# Reshaping a nanobody against a Pseudomonas CENP-V/GFA protein

The target is a CENP-V/GFA domain-containing protein from Pseudomonas, possibly one domain of it: MAIYACHCRDCQTWSGSSFAMHALMPEDAFTVSGEPVEYAYDEGGQHSVHSLCGVCHTRLYNTTSAAPGMKVLRVGTLDRSPDVTPMAHIWVKHKQPWLLLPAGVPSWPQSPSPEGFAQALSNAG

The starting binder is a nanobody (VHH): QVQLQESGGGLVQPGGSLRLSCAASGSLSGLYAEGWYRQAPGKQREPVAISYPDGSTYYAEPVKGRFTISRDNAQNKVYLQMNSLKPEDTAVYYCWLFFLQTRTASWGQGTQVTVSS

This is the structural model for those sequences.
């Protein structure tokens, strides 16, 4: 599962935290127990549906018309979230200043080029 | 905006093979996932094969073992090798790129694949 951490201001706001961790997954790769509550909205020509825990209203994942049949997962809500780490940190120009990033994990001031991204992940060996 | 151009579709007999190609032009800054969707007549567009930056891939169950996604970094091209084609693979195939931070997509215009006796 390719997981990244985004430090942009919007992701700080969306997560209510210092950064957000995301993964894009097929809709069948993830099981939700209970009955989630949904909130839909349209923005910039995209239709998005957020799914929240029906009990605590924590945002679990969203769907978007930009990726039909897929879910954008909020990784911190996984039962196995302590076992996953981000492969990269993006938008670190807005990283909260007290946060120290792990050595050996690539980071970019904004979004990486695909070549830089692929090379950094290959060199992780 | 990124512009995507598919090629390689056509008419093929069951059991045959095709290789789809997608050429991308424009800025790929923030590219996170890339791959192929398809839409059969009367059906919704569905993911077929997706490649992630760590080298991991996703394949829809009906195509596992028959389809292979690959990338040529020097030419900025994404390929879908389709082997052992079946009539149910008949669809318009779309190249798709998905971007970090913005969570937006770029789509190609589609290329028709028809598998028929």
């Amino acid at each position: 599962m390719a997981i990244y951490a985004c430090h942009c201001r919007d992701c700080q706001t969306w997560s209510g935290s210092s950064f957000a961790m995301h993964a894009l997954m097929p809709e069948d790769a993830f099981t939700v127990s209970g009955e989630p509550v949904e909130y839909a909205y349209d923005e910039g020509g995209q239709h998005s549906v957020h799914s929240l825990c029906g009990v605590c209203h924590t945002r679990l994942y969203n769907t978007t018309s930009a990726a039909p049949g897929m879910k954008v997962l909020r990784v911190g809500t996984l039962d196995r979230s302590p076992d996953v780490t981000p492969m990269a940190h993006i938008w670190v120009k807005h990283k909260q200043p007290w946060l120290l990033l792990p050595a050996g994990v690539p980071s970019w001031p904004q979004s990486p080029s695909p070549e830089g991204f692929a090379q950094a992940l290959s060199n992780a060996g | 905006q990124v512009q995507l151009q598919e090629s390689g579709g056509g008419l093929v007999q069951p059991g045959g093979s095709l290789r789809l190609s997608c050429a991308a032009s424009g800025s790929l800054s923030g590219l996170y996932a890339e791959g192929w969707y398809r839409q059969a007549p009367g059906k919704q567009r569905e993911p077929v094969a997706i490649s992630y930056p760590d080298g991991s891939t996703y394949y829809a169950e009906p195509v596992k073992g028959r389809f292979t996604i690959s990338r040529d970094n020097a030419q900025n091209k994404v390929y879908l090798q389709m082997n052992s084609l079946k009539p149910e693979d008949t669809a318009v195939y779309y190249c798709w790129l998905f971007f970090l931070q913005t969570r937006t997509a770029s789509w190609g215009q589609g290329t028709q694949v028809t598998v028929s006796s």

The target's site centers on strand residues including His22, Ala23, Leu24, Met70 and Val72. Around them lie the N-terminal Ala2 and Tyr4, the Ser65–Gly69 loop, and the stretch from Ser111 into the helix bearing Phe117 and Leu121.

Numbering runs sequentially along each chain rather than by an antibody scheme. Each step mutates the incumbent, the best binder so far, usually in its complementarity-determining regions (CDRs). All structures and binding outcomes are computational predictions, and none has been measured.

## Step 1: Pro53 to Arg, Arg103 to His

Changing Pro53 to Arg in CDR2 and Arg103 to His in CDR3 is predicted to diminish binding greatly. In the incumbent, Pro53 rests against target Phe117 and Leu121, and Arg103 against target Trp14. The variant has no reliable bound structure. A long, charged side chain may suit the hydrophobic helix poorly, but the two effects cannot be separated.

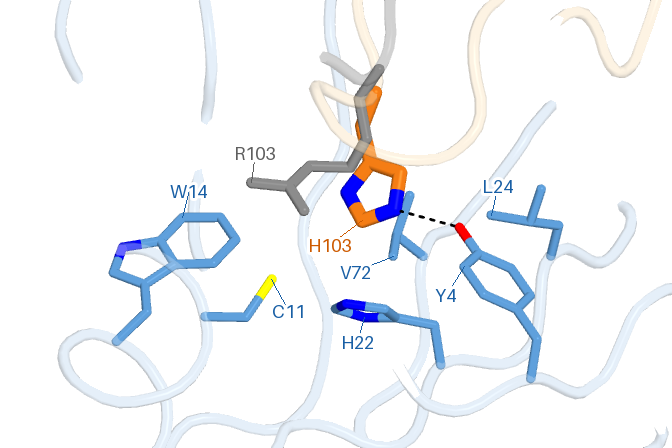
Arg103 to His near target Trp14, His22 and Val72, with the old side chain gray, the new one orange and target residues blue. Here and below, any dashes link polar atoms that lie close in one sampled model; the text follows the consensus of the predictions, so the two can differ.

## Step 2: Tyr32 to Arg, Arg103 to Pro

With Tyr32 to Arg in CDR1 and Arg103 to Pro, predicted binding diminishes sharply. Tyr32 normally hydrogen-bonds to the backbone of target Ala2 and nestles among that residue, Tyr4 and Leu24. Arginine would bring charge into this largely nonpolar patch, while proline restricts the CDR3 backbone. Either could matter, and the variant cannot be placed with confidence.

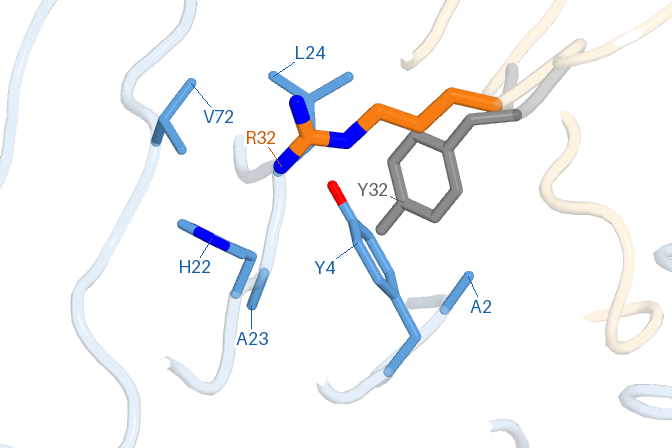
Tyr32 to Arg beside target Ala2, Tyr4 and Leu24.

## Step 3: Tyr32 to Arg, Leu100 to Tyr

Pairing Tyr32 to Arg with Leu100 to Tyr in CDR3 is also predicted to diminish binding severely. Leu100 lies against target Tyr4, Ile90 and Pro112, where a larger ring might not fit. Again no trustworthy complex emerges. Suspicion falls on Arg32, shared with step 2, although it is never tested alone.

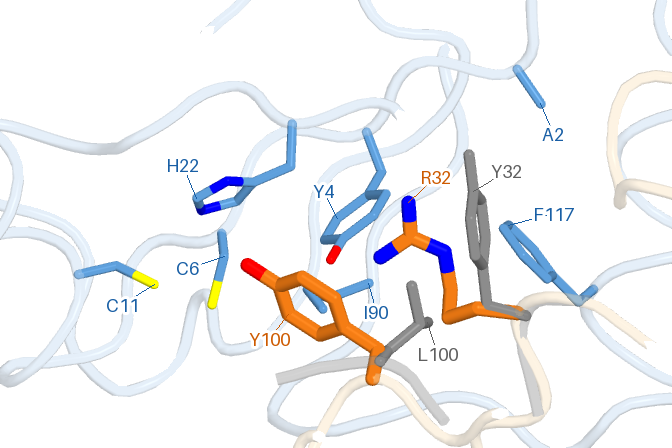
Leu100 to Tyr and Tyr32 to Arg, laid onto the incumbent's pose near target Ala2, Tyr4 and Ile90.

## Step 4: Ser29 to Asp, Gln101 to Leu, Arg103 to Gln

Ser29 to Asp in CDR1, with Gln101 to Leu and Arg103 to Gln in CDR3, is predicted to boost binding. Residue 29 gives up its hydrogen bond to the backbone of target Ser111 and only grazes that stretch. Residue 101 moves from target Cys8 and Trp91 to Cys6 and Ile90, reasonable partners for leucine. Residue 103 leaves target Trp14, lies against Val72 and hydrogen-bonds to Asn62, as an amide readily can. All three mutations enter the new incumbent, their individual shares unknown.

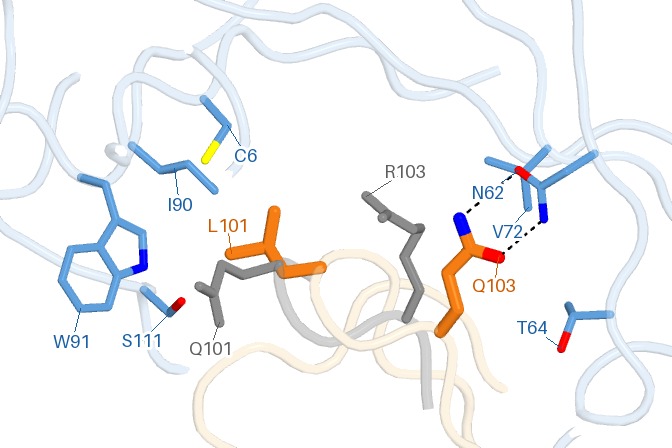
Gln101 to Leu and Arg103 to Gln among target Cys6, Asn62, Val72 and Ile90.

## Step 5: Leu101 to Thr

A boost in predicted binding follows from Leu101 to Thr alone. Leucine's packing against target Cys6 and Ile90 gives way to a hydrogen bond with target Tyr4. The small hydroxyl-bearing residue probably anchors CDR3 more precisely than nonpolar contact does. Thr101 joins the incumbent.

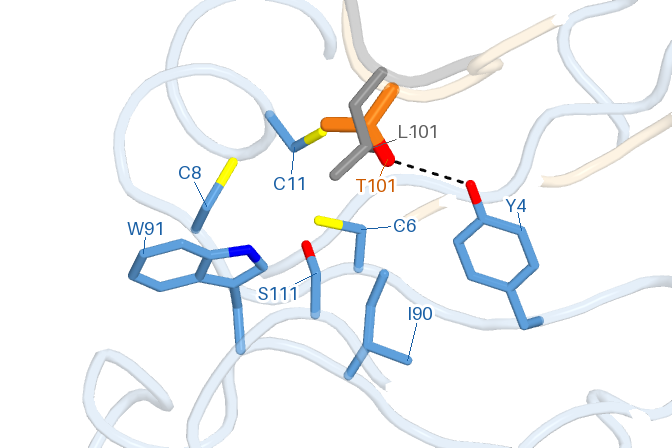
Leu101 to Thr near target Tyr4, Cys6 and Ile90.

## Step 6: Tyr52 to Phe, Phe99 to Trp

Together, Tyr52 to Phe in CDR2 and Phe99 to Trp in CDR3 are predicted to boost binding. Without its hydroxyl, residue 52 loses a hydrogen bond to the backbone of target Leu24, but it still touches that residue and now reaches Met70, a fitting hydrophobic partner. Residue 99 has no consistent target contact before or after, so any effect may be indirect.

Elsewhere, binder Thr101 gains contact with target Cys6, while binder Leu31, Pro47 and Pro53 each shed some packing. The contacts only partly explain the gain. Both mutations are carried forward.

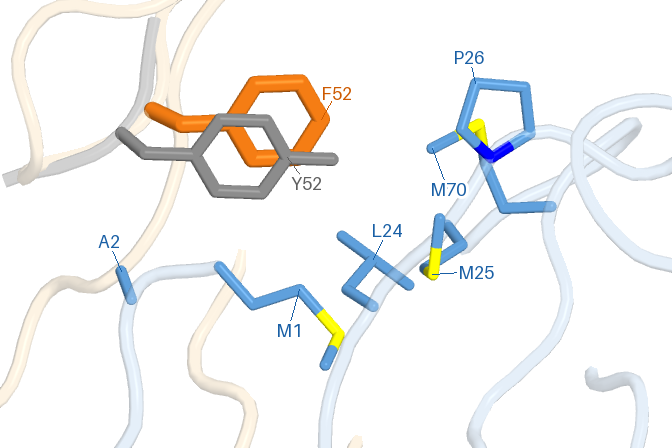
Tyr52 to Phe beside target Leu24, Pro26 and Met70.

## Step 7: Gly30 to Arg, Phe52 to Trp, Phe98 to Ile

Gly30 to Arg in CDR1, Phe52 to Trp and Phe98 to Ile in CDR3 are predicted to diminish binding markedly. The nanobody shifts, and residue 30 trades its backbone hydrogen bond with target Pro112 for one with Ala118. Trp52 reaches target Ala2 and Pro26 and bonds to the Leu24 backbone, but Ile98 loses target Ala67, and CDR1 slips from target Pro112 and Pro114. The new contacts apparently cannot compensate for the displacement.

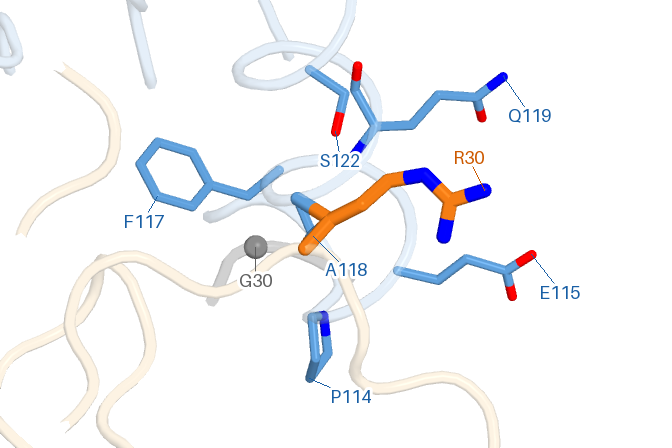
Gly30 to Arg near target Ala118 and Gln119, with the old binder laid onto the new pose.

## Step 8: Asp29 to Phe, Leu100 to Ile

Predicted binding diminishes steeply with Asp29 to Phe and Leu100 to Ile. In the current incumbent, Asp29 rests on target Pro112, and Leu100 has settled against target His22, Ala23, Leu24 and Val72. Phe29 hardly meets the proline, and Ile100 contacts target Tyr4 instead of the strands. Binder Tyr32 also loses its hold on target Ala2 and Tyr4, suggesting that the disturbance spreads.

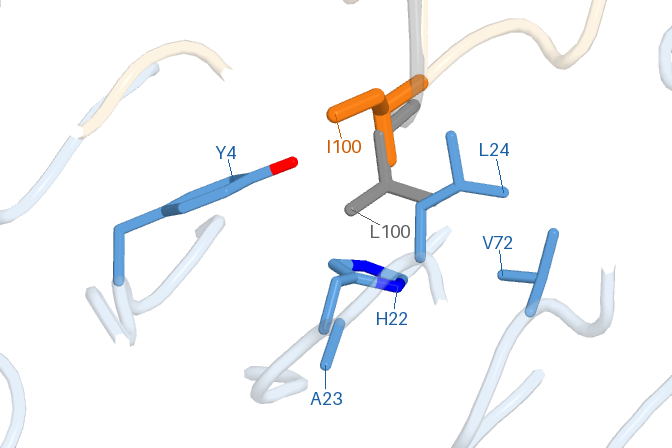
Leu100 to Ile among target Tyr4, His22, Leu24 and Val72.

## Step 9: Leu100 to Val

On its own, Leu100 to Val is predicted to diminish binding. Valine touches target Tyr4 and Val72 but misses His22 through Leu24, and neighboring binder Thr101 loses its backbone hydrogen bond to Tyr4. Valine and isoleucine both branch next to the backbone, so leucine's more distant fork probably fits this surface better.

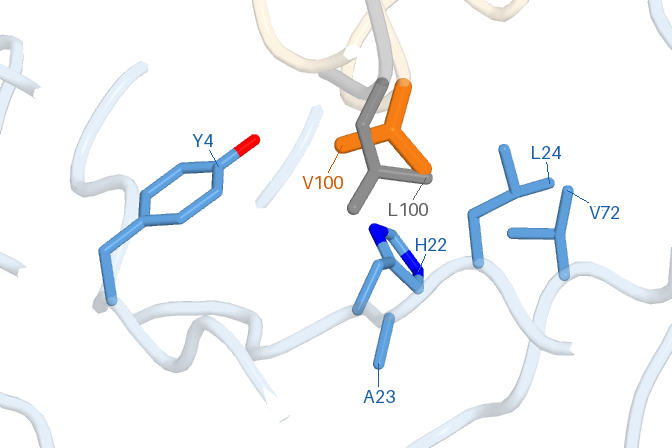
Leu100 to Val near target Tyr4, Leu24 and Val72.

## Step 10: Leu28 to Glu, Ile50 to Met, Pro53 to Ala

Combining Leu28 to Glu in CDR1 with Ile50 to Met and Pro53 to Ala in CDR2 is predicted to diminish binding substantially. Met50 preserves contact with target Met70, but Glu28 largely lets go of target Pro114. Where Pro53 meets target Ala2, Ala118 and Leu121, alanine merely brushes Leu121. Lost nonpolar packing along the helix is a plausible cause, and binder Gln103 also loses a backbone hydrogen bond to target Gln46.

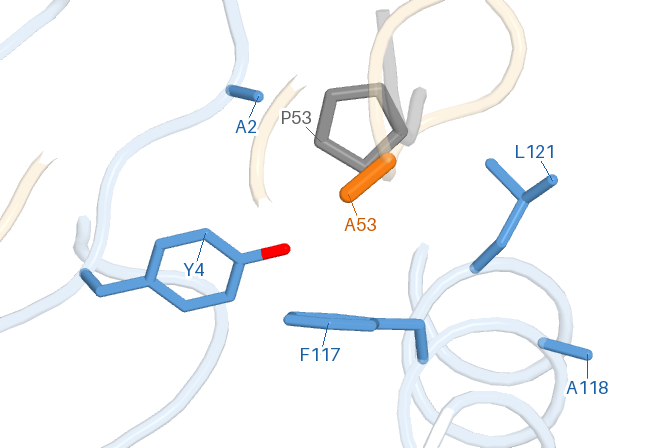
Pro53 to Ala beside target Ala2, Ala118 and Leu121.

## Step 11: Thr104 to Asp

Thr104 to Asp in CDR3 leaves predicted binding essentially unchanged. Threonine skims target Gln46 and Ala66, whereas aspartate hydrogen-bonds to Gln46. A bond at the interface's edge may barely repay the cost of displacing water. The incumbent keeps Thr104.

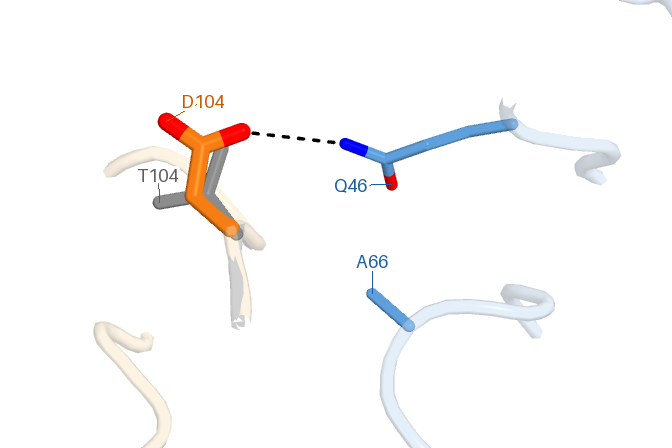
Thr104 to Asp near target Gln46 and Ala66.

## Step 12: Tyr32 to Met, Trp96 to Leu

Binding is predicted to diminish heavily after Tyr32 to Met and, in CDR3, Trp96 to Leu. Tyr32 now spans target Ala2, Tyr4, Leu24 and Leu121, of which methionine retains only Tyr4, without the hydrogen bond to Ala2. Trp96 bonds to the backbone of target Ala66 and covers Ala67, while leucine scarcely reaches that loop. Hydrophobicity alone seems a poor substitute for rings that also donate hydrogen bonds.

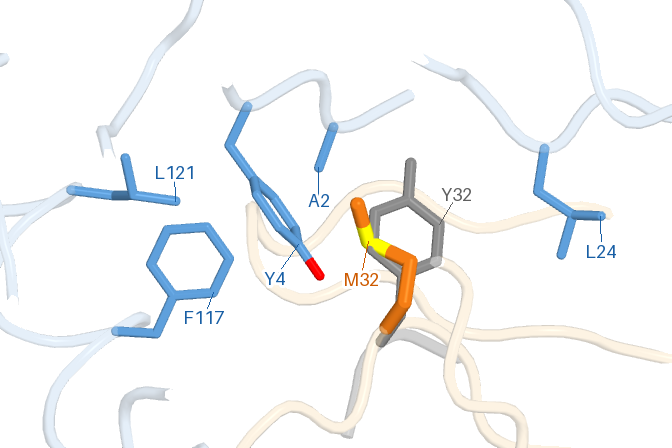
Tyr32 to Met among target Ala2, Tyr4, Leu24 and Leu121.

## Step 13: Gln103 to Lys

The single mutation Gln103 to Lys is predicted to diminish binding greatly. Gln103 hydrogen-bonds to target Asn62, bonds through its backbone to Gln46 and packs against Val72. Lysine abandons these for target Trp14, the partner of the original Arg103. This position appears to suit a neutral amide better than a long, positive side chain.

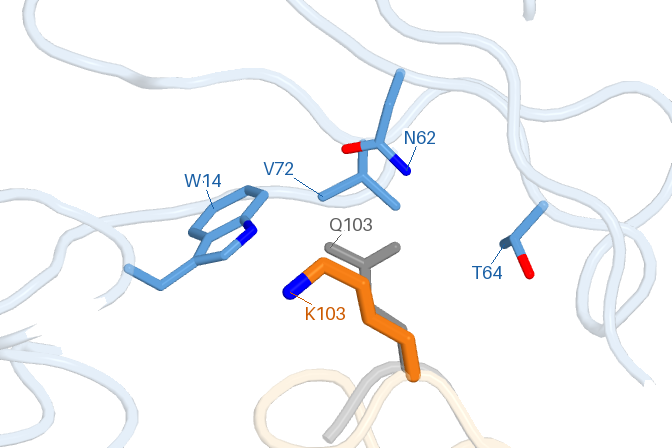
Gln103 to Lys near target Trp14, Asn62 and Val72.

## Step 14: Phe52 to Ile, Thr101 to Gly

Phe52 to Ile with Thr101 to Gly diminishes predicted binding. Ile52 loses target Met70 and only grazes Ala2 and Leu24. Gly101 keeps the backbone hydrogen bond to target Tyr4 but loses threonine's additional bond there and its contact with Cys6. Either reduction in size could be responsible.

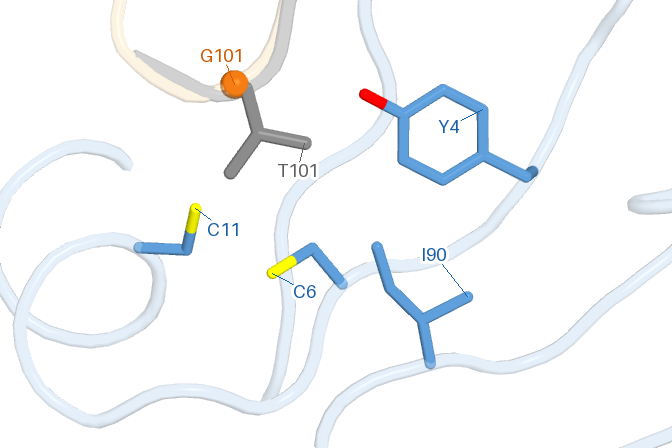
Thr101 to Gly beside target Tyr4 and Cys6.

## Step 15: Pro53 to Thr, Thr101 to Gln

Pro53 to Thr and Thr101 to Gln make little difference to predicted binding. Thr53 leaves target Ala2 but packs against Phe117 and Leu121 and hydrogen-bonds to the Ala118 backbone. Gln101 retains the backbone bond to target Tyr4, touches Cys6 and Cys8, and exchanges the other Tyr4 bond for one to Trp91. Gains and losses seem to balance, and the incumbent stands.

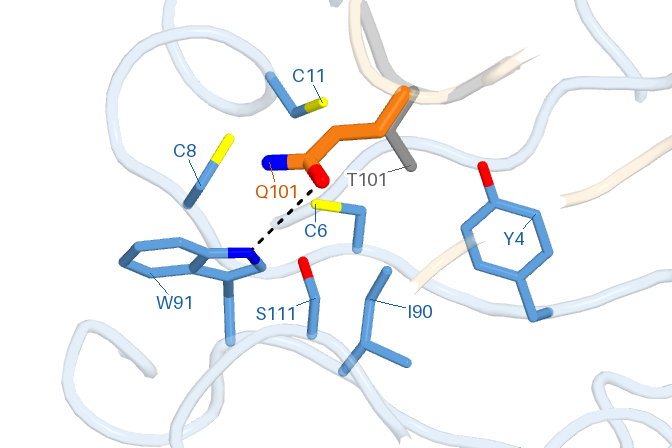
Thr101 to Gln among target Tyr4, Cys6, Cys8 and Trp91.

## Step 16: Tyr32 to Ala, Ile50 to Leu

Tyr32 to Ala together with Ile50 to Leu is predicted to diminish binding drastically. Leu50 still meets target Met70, whereas Ala32 makes only glancing contact with target Ala2 and Tyr4. Binder Thr101 also loosens from target Tyr4 and Cys6. The missing ring is the likelier cause, consistent with the other variants lacking Tyr32.

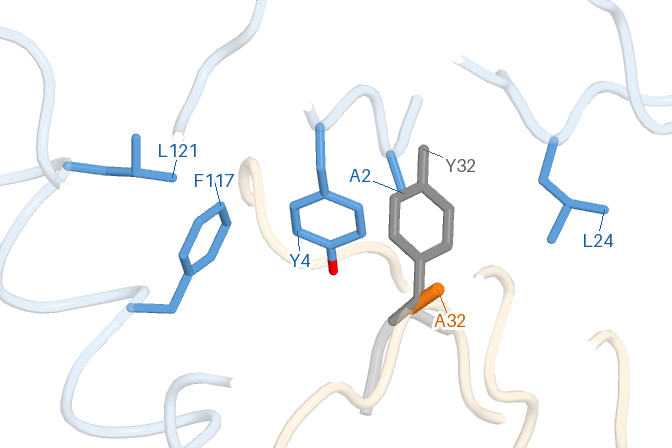
Tyr32 to Ala near target Ala2, Tyr4, Leu24 and Leu121.

## Step 17: Tyr58 to Phe, Phe98 to Ile, Ala105 to Ser

Tyr58 to Phe in CDR2, with Phe98 to Ile and Ala105 to Ser in CDR3, is predicted to diminish binding strongly. Phe58 stays on target Pro26, and Ser105 adds a backbone-directed hydrogen bond to its contact with target Ala66. Ile98, however, barely reaches target Leu24, Ala66 and Ala67, which phenylalanine covers. As in step 7, losing that ring is a plausible but unisolated cause.

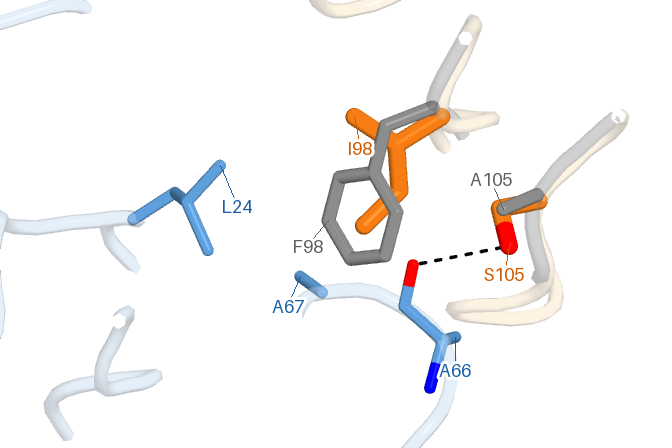
Phe98 to Ile and Ala105 to Ser beside target Leu24, Ala66 and Ala67.

## What the target wants from a binder

The best design comes from step 6 and carries Asp29, Phe52, Trp99, Thr101 and Gln103: QVQLQESGGGLVQPGGSLRLSCAASGSLDGLYAEGWYRQAPGKQREPVAISFPDGSTYYAEPVKGRFTISRDNAQNKVYLQMNSLKPEDTAVYYCWLFWLTTQTASWGQGTQVTVSS

Its interface is modelled with confidence, and it is predicted to bind far better than the starting nanobody.

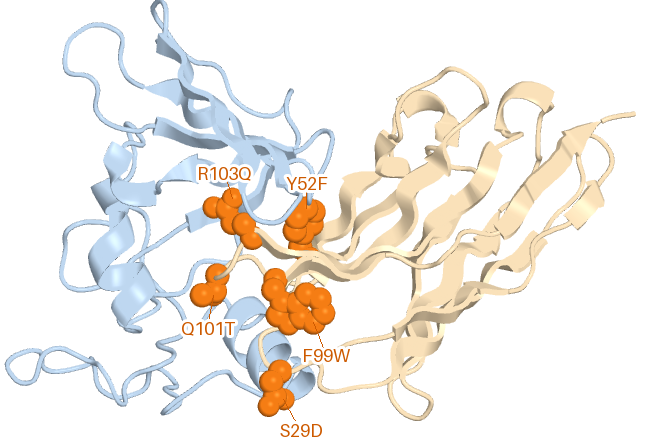
The final complex, with the target pale blue, the binder pale orange and the side chains that differ from the start as orange spheres.

Single mutations give the clearest guidance, all in CDR3. The predictions favor leucine at binder position 100 against the target's strands, a hydrogen-bonding residue such as threonine at 101 beside target Tyr4, and glutamine at 103 facing target Asn62 and Val72.

Combined mutations suggest keeping the binder's aromatic residues: Tyr32 at the target's N-terminus, Phe52 over target Leu24 and Met70, and Trp96 and Phe98 along target Ala66 and Ala67. They also favor binder Leu28 and Gly30 near target Pro114 and Pro112, and proline or threonine at 53 against the helix.

The predictions disfavor replacing those rings, putting β-branched residues at 100, or placing long positive side chains at 103. An extra hydrogen bond at the rim offers little expected gain, especially if central packing is lost.